The target is a type III toxin-antitoxin system toxin of the ToxN/AbiQ family, from Acinetobacter.

Target sequence: MSKPLRFYTIKDDFINKMKSLDFKIQNNYGGTRPYVGVLMVINGLNYYAPLSSYKPKQDKINNITVFKLHEKGNPNNKLGVIHINNMFPVIEDQLIEITIDVTDKYGRLLQNQYEFILHYQEEIQAQALQLYNLVNKNKNSFIARLSCDFKLLESALYD

Starting minibinder sequence: MSKEELEARKKELEQRFLVLRAIIDERGEELPEDLKKALEEGDIDLAVELLEEFQDLIEDPFVKEVIEIWIEDLREYKEIIEELQ

Predicted structure:
Amino acid sequence: MSKPLRFYTIKDDFINKMKSLDFKIQNNYGGTRPYVGVLMVINGLNYYAPLSSYKPKQDKINNITVFKLHEKGNPNNKLGVIHINNMFPVIEDQLIEITIDVTDKYGRLLQNQYEFILHYQEEIQAQALQLYNLVNKNKNSFIARLSCDFKLLESALYD
Amino acid sequence: MSKEELEARKKELEQRFLVLRAIIDERGEELPEDLKKALEEGDIDLAVELLEEFQDLIEDPFVKEVIEIWIEDLREYKEIIEELQ
Repeated sequence: MSKPLRFYTIKDDFINKMKSLDFKIQNNYGGTRPYVGVLMVINGLNYYAPLSSYKPKQDKINNITVFKLHEKGNPNNKLGVIHINNMFPVIEDQLIEITIDVTDKYGRLLQNQYEFILHYQEEIQAQALQLYNLVNKNKNSFIARLSCDFKLLESALYD
Repeated sequence: MSKEELEARKKELEQRFLVLRAIIDERGEELPEDLKKALEEGDIDLAVELLEEFQDLIEDPFVKEVIEIWIEDLREYKEIIEELQ
């Protein structure tokens, strides 16, 4: 099994820099938004994607842009999504690994998400690579217009 | 384009409308009531006009892009509906 996926927060200054280049990068909520990675490695750059809690309108999104999460073994208990389309490369020193604290309610949610993500890690990583290739093949497609500009963001990090 | 291809594209665009609306809601923007009514009634020309007006009020560039896609897809949808008649 490849290196396990883990949860991180990302420093605000980095997010603000990347948002100035690509408006598809989501709000960081003062450094509290969780991200999951490493989804893939492209030319030495590690990719991370934002994570959200469940919202009912996510049920209408039935395409490659998200990976839906539910309680392991219980598909009726929906836990949110990974926004694969909003993945981007992150320099390692900008990451802060999240320690999951199951003594509070939010930490228990994260633990349930984490257990599902580990079980489906290969599928999640395959979907990330598939989306990467799809977006780069046709930047004007529906999926690409909803996704980050991966090549632009990569070039900004090789600066 | 054959009738079967037009019907398939029509269905695809209908699914896109659901996705685009869901993204706007997730980003915290609420559609104006007149726009909701135009969409519900299937008044494509009015819906496009109201989406253009709504787009001008939006500050979030991503929501503006989502609205732009929706407008483009509605114009295509209108052409498909007219060709299927």

All structures and effects described here are computational predictions for the binding interface, and none has been measured.

Replacing binder isoleucine 23 with tryptophan is predicted to be severely damaging. In the starting design, Ile23 lies in helix 1 against target Leu146. The variant yields no reliable model of the complex, so no new contacts can be assigned, but the indole ring may be too bulky for this site. The starting design remains the incumbent.

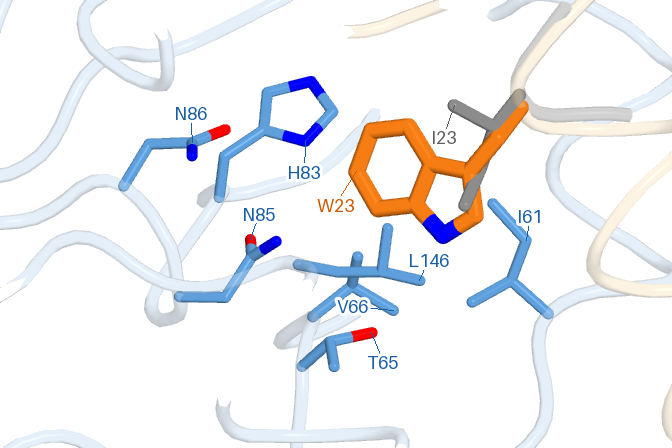
Binder isoleucine 23 to tryptophan near target Ile61, His83, Asn86 and Leu146, with the old side chain in gray, the new one in orange and target residues in blue. Dashes in these pictures mark polar contacts in a single prediction; a bond that most other predictions lack is treated as absent in the text.

Two replacements in helix 1, arginine 16 to histidine and leucine 18 to alanine, are together predicted to be advantageous. His16 keeps the contact that arginine makes with target Phe142, and Ala18 rests against target Lys60, which leucine only grazes. Binder Leu20, Arg21 and Glu26 also gain contacts with target Leu146, Lys57 and Lys55, respectively. Smaller side chains may let the helix settle closer, although neither replacement can be credited separately. This variant becomes the incumbent.

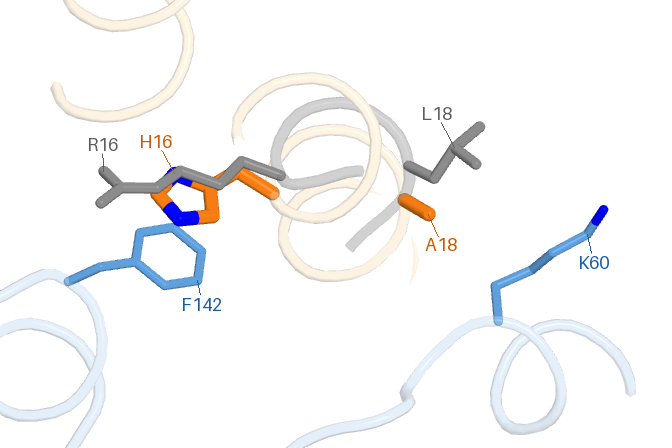
Binder arginine 16 to histidine and leucine 18 to alanine, with target Lys60 and Phe142.

In helix 4, glutamate 65 to leucine is predicted to be advantageous. The binder gives up a salt bridge to target Arg145 and instead places a nonpolar side chain against target Phe23. Covering this aromatic ring appears to be worth more than the ion pair, perhaps because binder Glu72 also offers Arg145 a negative charge. Leu65 is carried forward.

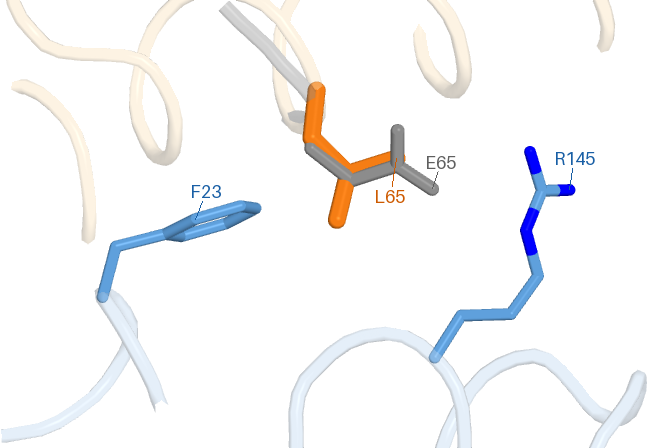
Binder glutamate 65 to leucine, with target Phe23 and Arg145.

Severe damage is predicted for histidine 16 to leucine. The incumbent's His16 contacts target Phe142, whereas the variant cannot be placed on the target with confidence. Leucine would ordinarily suit a phenylalanine neighbor, and the contacts do not explain the result. The position may need some polar character, and His16 stays.

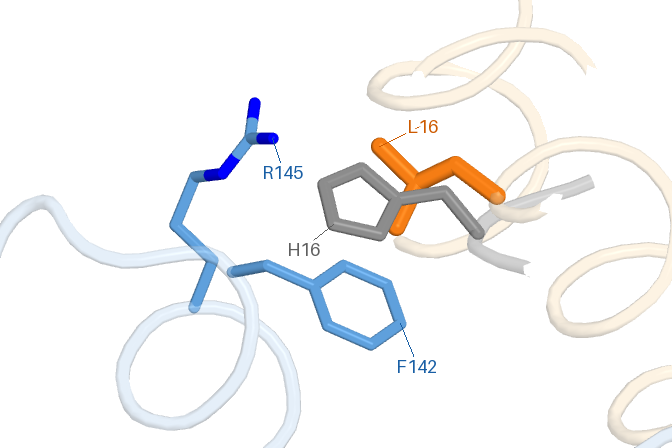
Binder histidine 16 to leucine, with target Phe142 and Arg145.

Isoleucine 69 to lysine, in helix 4, is predicted to be strongly damaging. Binder Ile69 spans target Phe142, Arg145 and Leu146. Lysine retains only the Phe142 contact and brings a positive charge close to Arg145, so lost packing and repulsion probably both contribute. New hydrogen bonds from binder Gln15 to the target backbone at Lys60 and Asn62 do not compensate, and the incumbent stands.

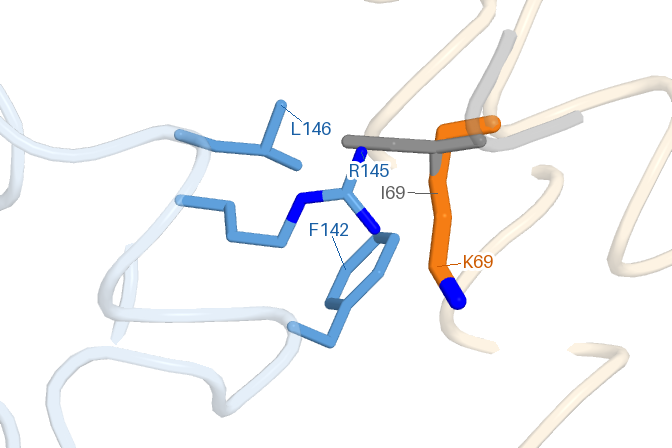
Binder isoleucine 69 to lysine, with target Phe142, Arg145 and Leu146.

The replacement of proline 61 by tryptophan is predicted to be tolerated, with little net change. Both residues lie against target Phe23 from helix 4, and the larger ring finds no additional partner. Elsewhere, binder Glu26 trades a hydrogen bond to target Gln58 for a salt bridge to target Arg33, and binder Arg27 bonds to target Gln26. Position 61 seems to have room for bulk without profiting from it, and proline is retained.

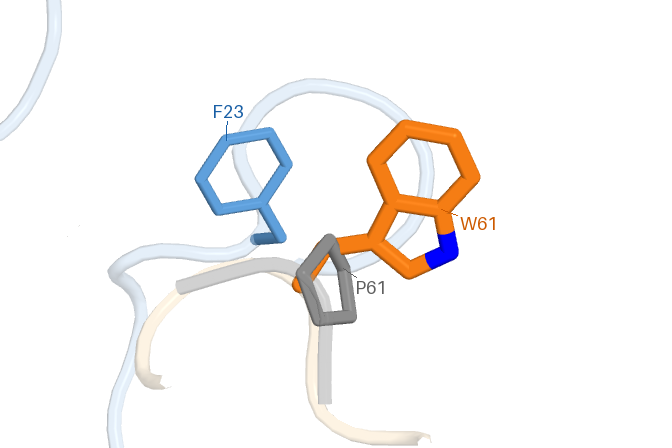
Binder proline 61 to tryptophan, with target Phe23.

A variant combining isoleucine 69 to alanine with glutamate 72 to alanine is predicted to be highly damaging. Ala69 loses target Phe142 and Leu146 and scarcely reaches target Arg145, while Ala72 cannot form the salt bridge to that arginine. Helix 4 thus sheds nonpolar packing and charge pairing at once. The share of each loss is unresolved, and neither replacement is kept.

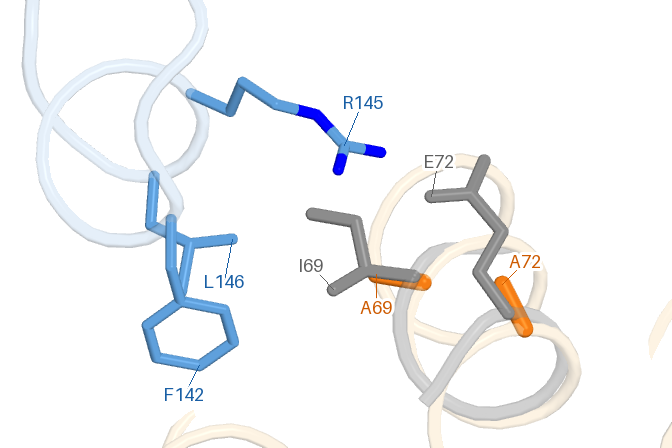
Binder isoleucine 69 to alanine and glutamate 72 to alanine, with target Phe142, Arg145 and Leu146.

Phenylalanine 62 to glutamate is predicted to be damaging. From helix 4, the incumbent's phenyl ring touches target Phe23, Lys24 and Leu146, whereas glutamate reaches only Phe23. A carboxylate is probably a poor match for this largely nonpolar surface, and it forms no salt bridge with Lys24. Binder Glu26 gains a hydrogen bond to target His83, but the incumbent is unchanged.

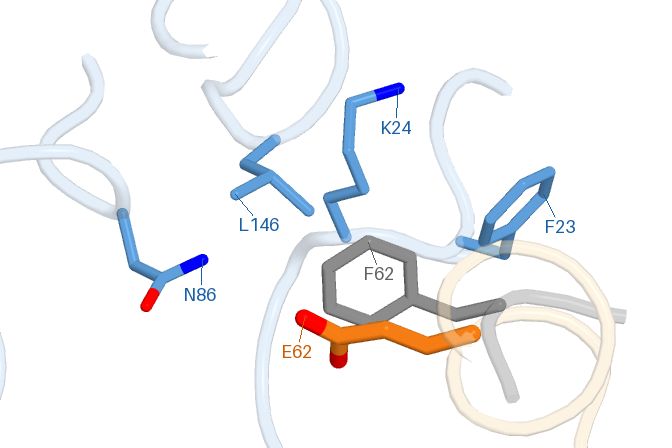
Binder phenylalanine 62 to glutamate, with target Phe23, Lys24, Asn86 and Leu146.

At the same position, phenylalanine 62 to isoleucine is predicted to be severely damaging. Isoleucine holds target Phe23 and Lys24 but misses Leu146. Binder Leu20 also loses Leu146, and binder Glu26 loses its salt bridge to target Lys55, although binder Glu68 gains one to target Arg145. Hydrophobicity alone appears insufficient here, and the reach and flat shape of a ring may matter. Phe62 is kept.

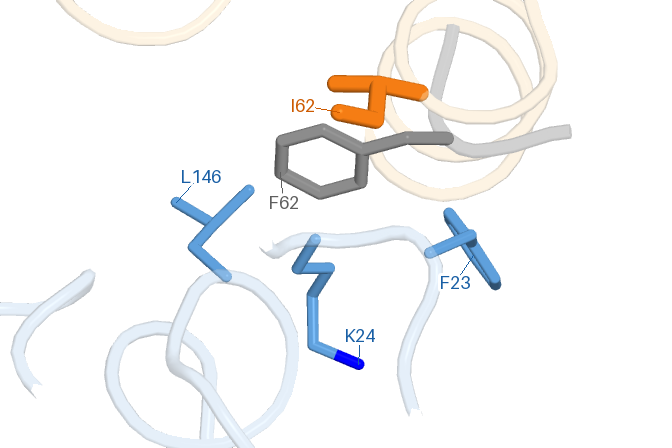
Binder phenylalanine 62 to isoleucine, with target Phe23, Lys24 and Leu146.

Pairing leucine 20 to methionine with phenylalanine 62 to isoleucine is also predicted to be strongly damaging. Binder Leu20 touches both target Phe142 and Leu146, but Met20 touches only Phe142, and Ile62 again falls short of Leu146. Binder Glu26 loses contacts with target Ser52, Lys55 and His83. Because Ile62 alone incurs a large penalty, the variant shows only that methionine does not rescue it. Both replacements are discarded.

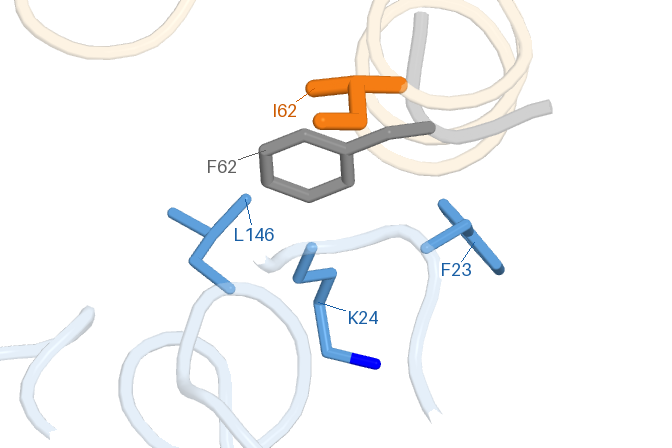
Binder phenylalanine 62 to isoleucine in the variant that also carries leucine 20 to methionine, with target Phe23, Lys24 and Leu146.

The prediction for phenylalanine 62 to tyrosine is that it is advantageous. The ring preserves the contacts with target Phe23, Lys24 and Leu146, and Tyr62 adds hydrogen bonds to target Asn86 and the backbone of Leu146. The hydroxyl group probably helps by finding polar partners at no cost in packing. In helix 1, binder Gln15, Glu26 and Arg27 gain polar contacts with the target's Asn62 backbone, Arg33 and Gln26, respectively. This variant is the new incumbent.

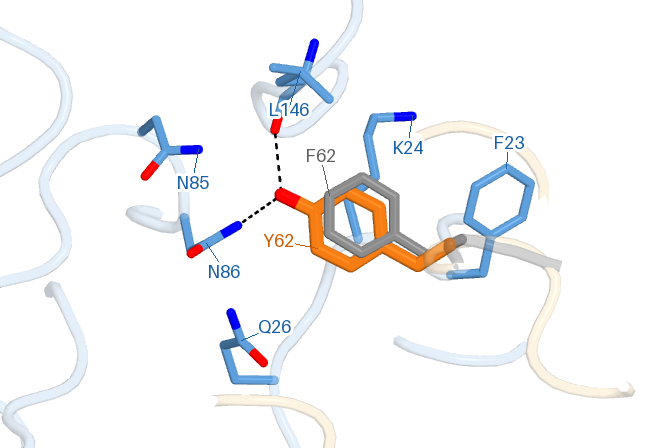
Binder phenylalanine 62 to tyrosine, with target Phe23, Lys24, Asn86 and Leu146.

Leucine 65 to arginine is predicted to be highly damaging. Arginine still lies against target Phe23, but binder Ala18 and Leu20 lose target Lys60 and Leu146, and binder Gln15 loses its backbone hydrogen bond. A new salt bridge between binder Asp73 and target Arg145 does not offset this. Since leucine outperforms both glutamate and arginine, the site seems to prefer an uncharged, nonpolar side chain. Leu65 remains.

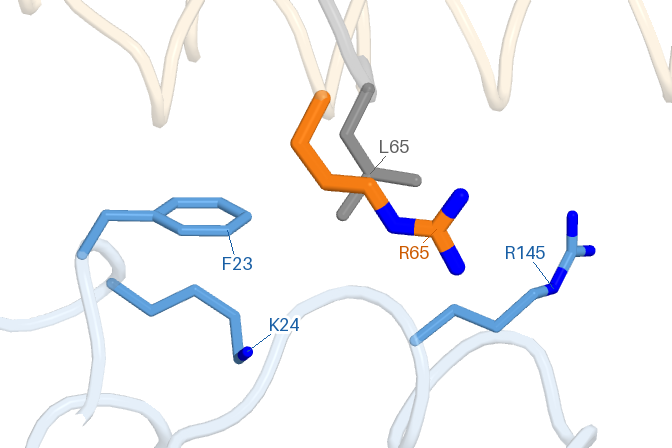
Binder leucine 65 to arginine, with target Phe23, Lys24 and Arg145.

Together, valine 19 to proline and tyrosine 62 to glutamine are predicted to be severely damaging. Binder Val19 bridges target Ile61 and Phe142, whereas proline touches only Ile61 and may distort helix 1. Gln62 keeps target Lys24 but loses Phe23, Leu146 and both of the tyrosine's hydrogen bonds. Either replacement could account for the result, and the incumbent is retained.

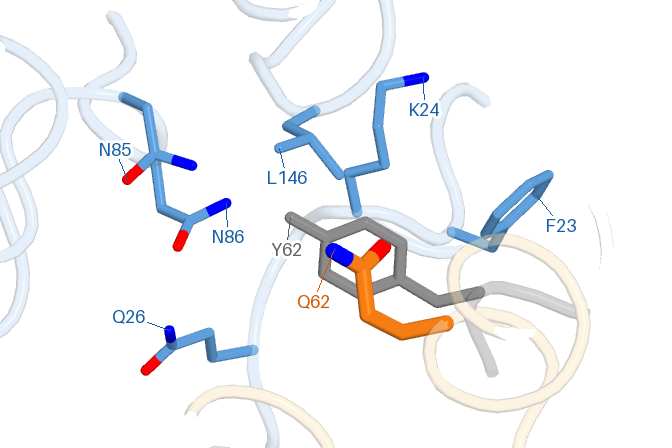
Binder tyrosine 62 to glutamine in the variant that also carries valine 19 to proline, with target Phe23, Lys24, Asn86 and Leu146.

Alanine 22 to valine with tyrosine 62 to lysine is likewise predicted to be strongly damaging. In helix 1, Val22 adds target Lys57 to the Ile61 contact that alanine makes. Lys62 touches target Phe23 and Lys24 and bonds to the Lys24 backbone, but loses Leu146 and Asn86. Removal of the ring is a plausible cause, given the other variants at position 62, although the effect of valine is not isolated. Neither is adopted.

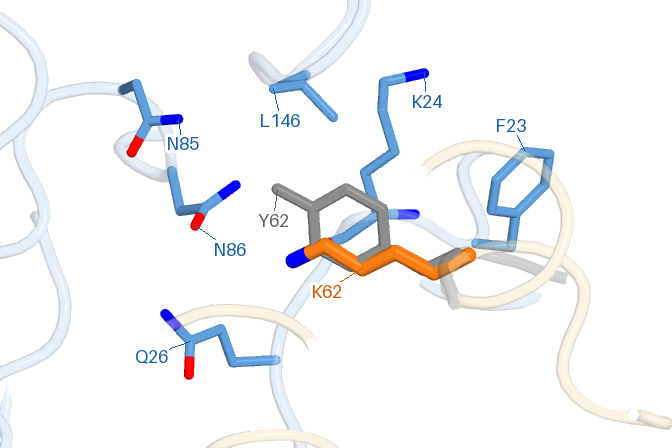
Binder tyrosine 62 to lysine in the variant that also carries alanine 22 to valine, with target Phe23, Lys24, Asn86 and Leu146.

Arginine 21 to tryptophan is predicted to be tolerated, performing about as well as the incumbent. Both side chains rest against target Lys57, and tryptophan removes the close approach of two positive charges. The lack of benefit suggests that this repulsion costs little, perhaps because the flexible side chains can turn toward solvent. Arg21 stays.

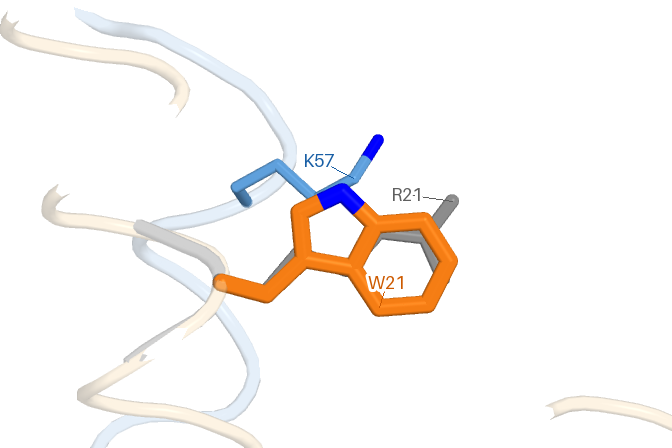
Binder arginine 21 to tryptophan, with target Lys57.

For valine 66 to proline, the predicted effect is severely damaging. Binder Val66 only brushes target Leu146, and proline makes no consistent contact. So small a direct loss suggests a backbone effect, since proline lacks the amide hydrogen needed within helix 4. Binder Glu26 also loses its salt bridge to target Arg33, and binder Arg27 its bonds to the target backbone at Phe23 and Ile25. The replacement is rejected.

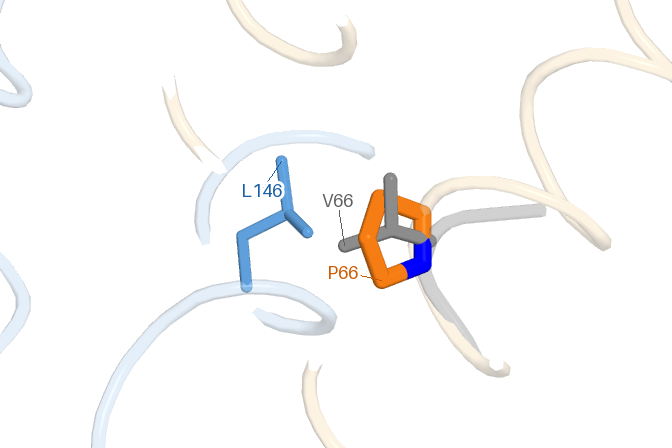
Binder valine 66 to proline, with target Leu146.

Histidine 16 to glutamine and arginine 21 to glutamate are jointly predicted to be tolerated, with no clear gain. Gln16 maintains the contact with target Phe142, consistent with a polar residue suiting this position. Glu21 turns the like-charge encounter with target Lys57 into a salt bridge, while binder Gln15 loses its hydrogen bond to the target's Asn62 backbone. Small effects may cancel, and the incumbent is unchanged.

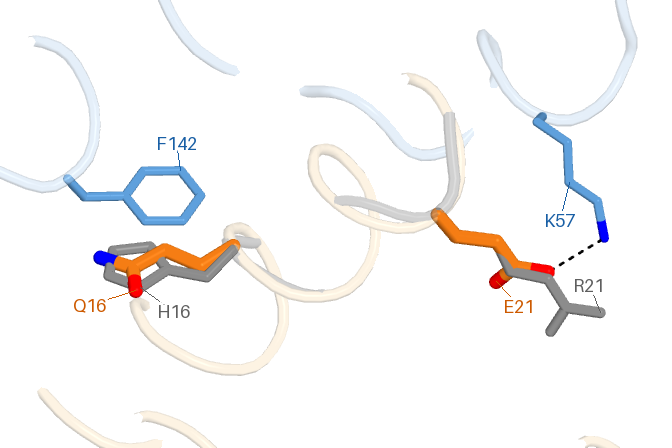
Binder histidine 16 to glutamine and arginine 21 to glutamate, with target Lys57 and Phe142.

The best design overall carries arginine 16 to histidine, leucine 18 to alanine, phenylalanine 62 to tyrosine and glutamate 65 to leucine. It is predicted to be far better than the starting design, and its interface is modelled with confidence.

Final sequence: MSKEELEARKKELEQHFAVLRAIIDERGEELPEDLKKALEEGDIDLAVELLEEFQDLIEDPYVKLVIEIWIEDLREYKEIIEELQ

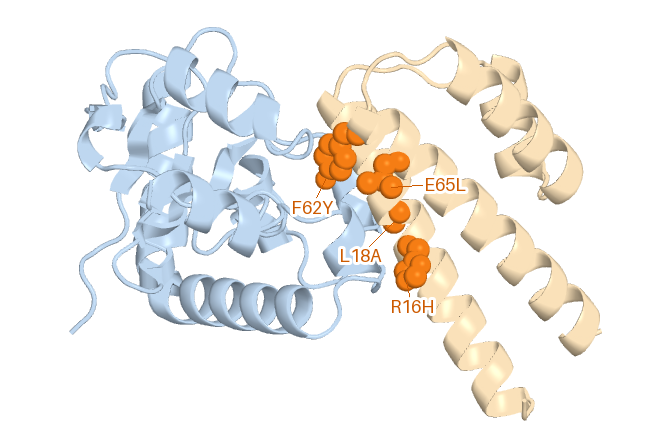
The whole final complex, with the target in pale blue, the binder in pale orange and side chains that differ from the start as orange spheres.

The predictions favor a binder that covers target Phe23, Phe142 and Leu146 with well-fitted nonpolar side chains from helices 1 and 4. Binder position 62 does best with an aromatic ring that reaches Leu146, preferably tyrosine, which also bonds to target Asn86. Leucine is preferred at position 65 and isoleucine at 23 and 69, with Val19 and Leu20 completing the modelled patch. Position 16 accepts histidine and apparently glutamine, and alanine at 18 is favored in combination with His16. Around this core, binder Glu26 pairs with target Arg33 and Lys55, Glu72 pairs with target Arg145, and Gln15 and Arg27 bond to the target backbone, although none of these is tested alone. Positions 21 and 61 are permissive but offer no evident gain.

The predictions argue against tryptophan at binder position 23, leucine at 16, nonaromatic residues at 62, charge at 65, lysine at 69, truncation of 69 and 72 together, and proline at 66 and possibly 19. They favor adding polar contacts where the nonpolar packing is preserved, as new salt bridges and hydrogen bonds repeatedly fail to make up for its loss.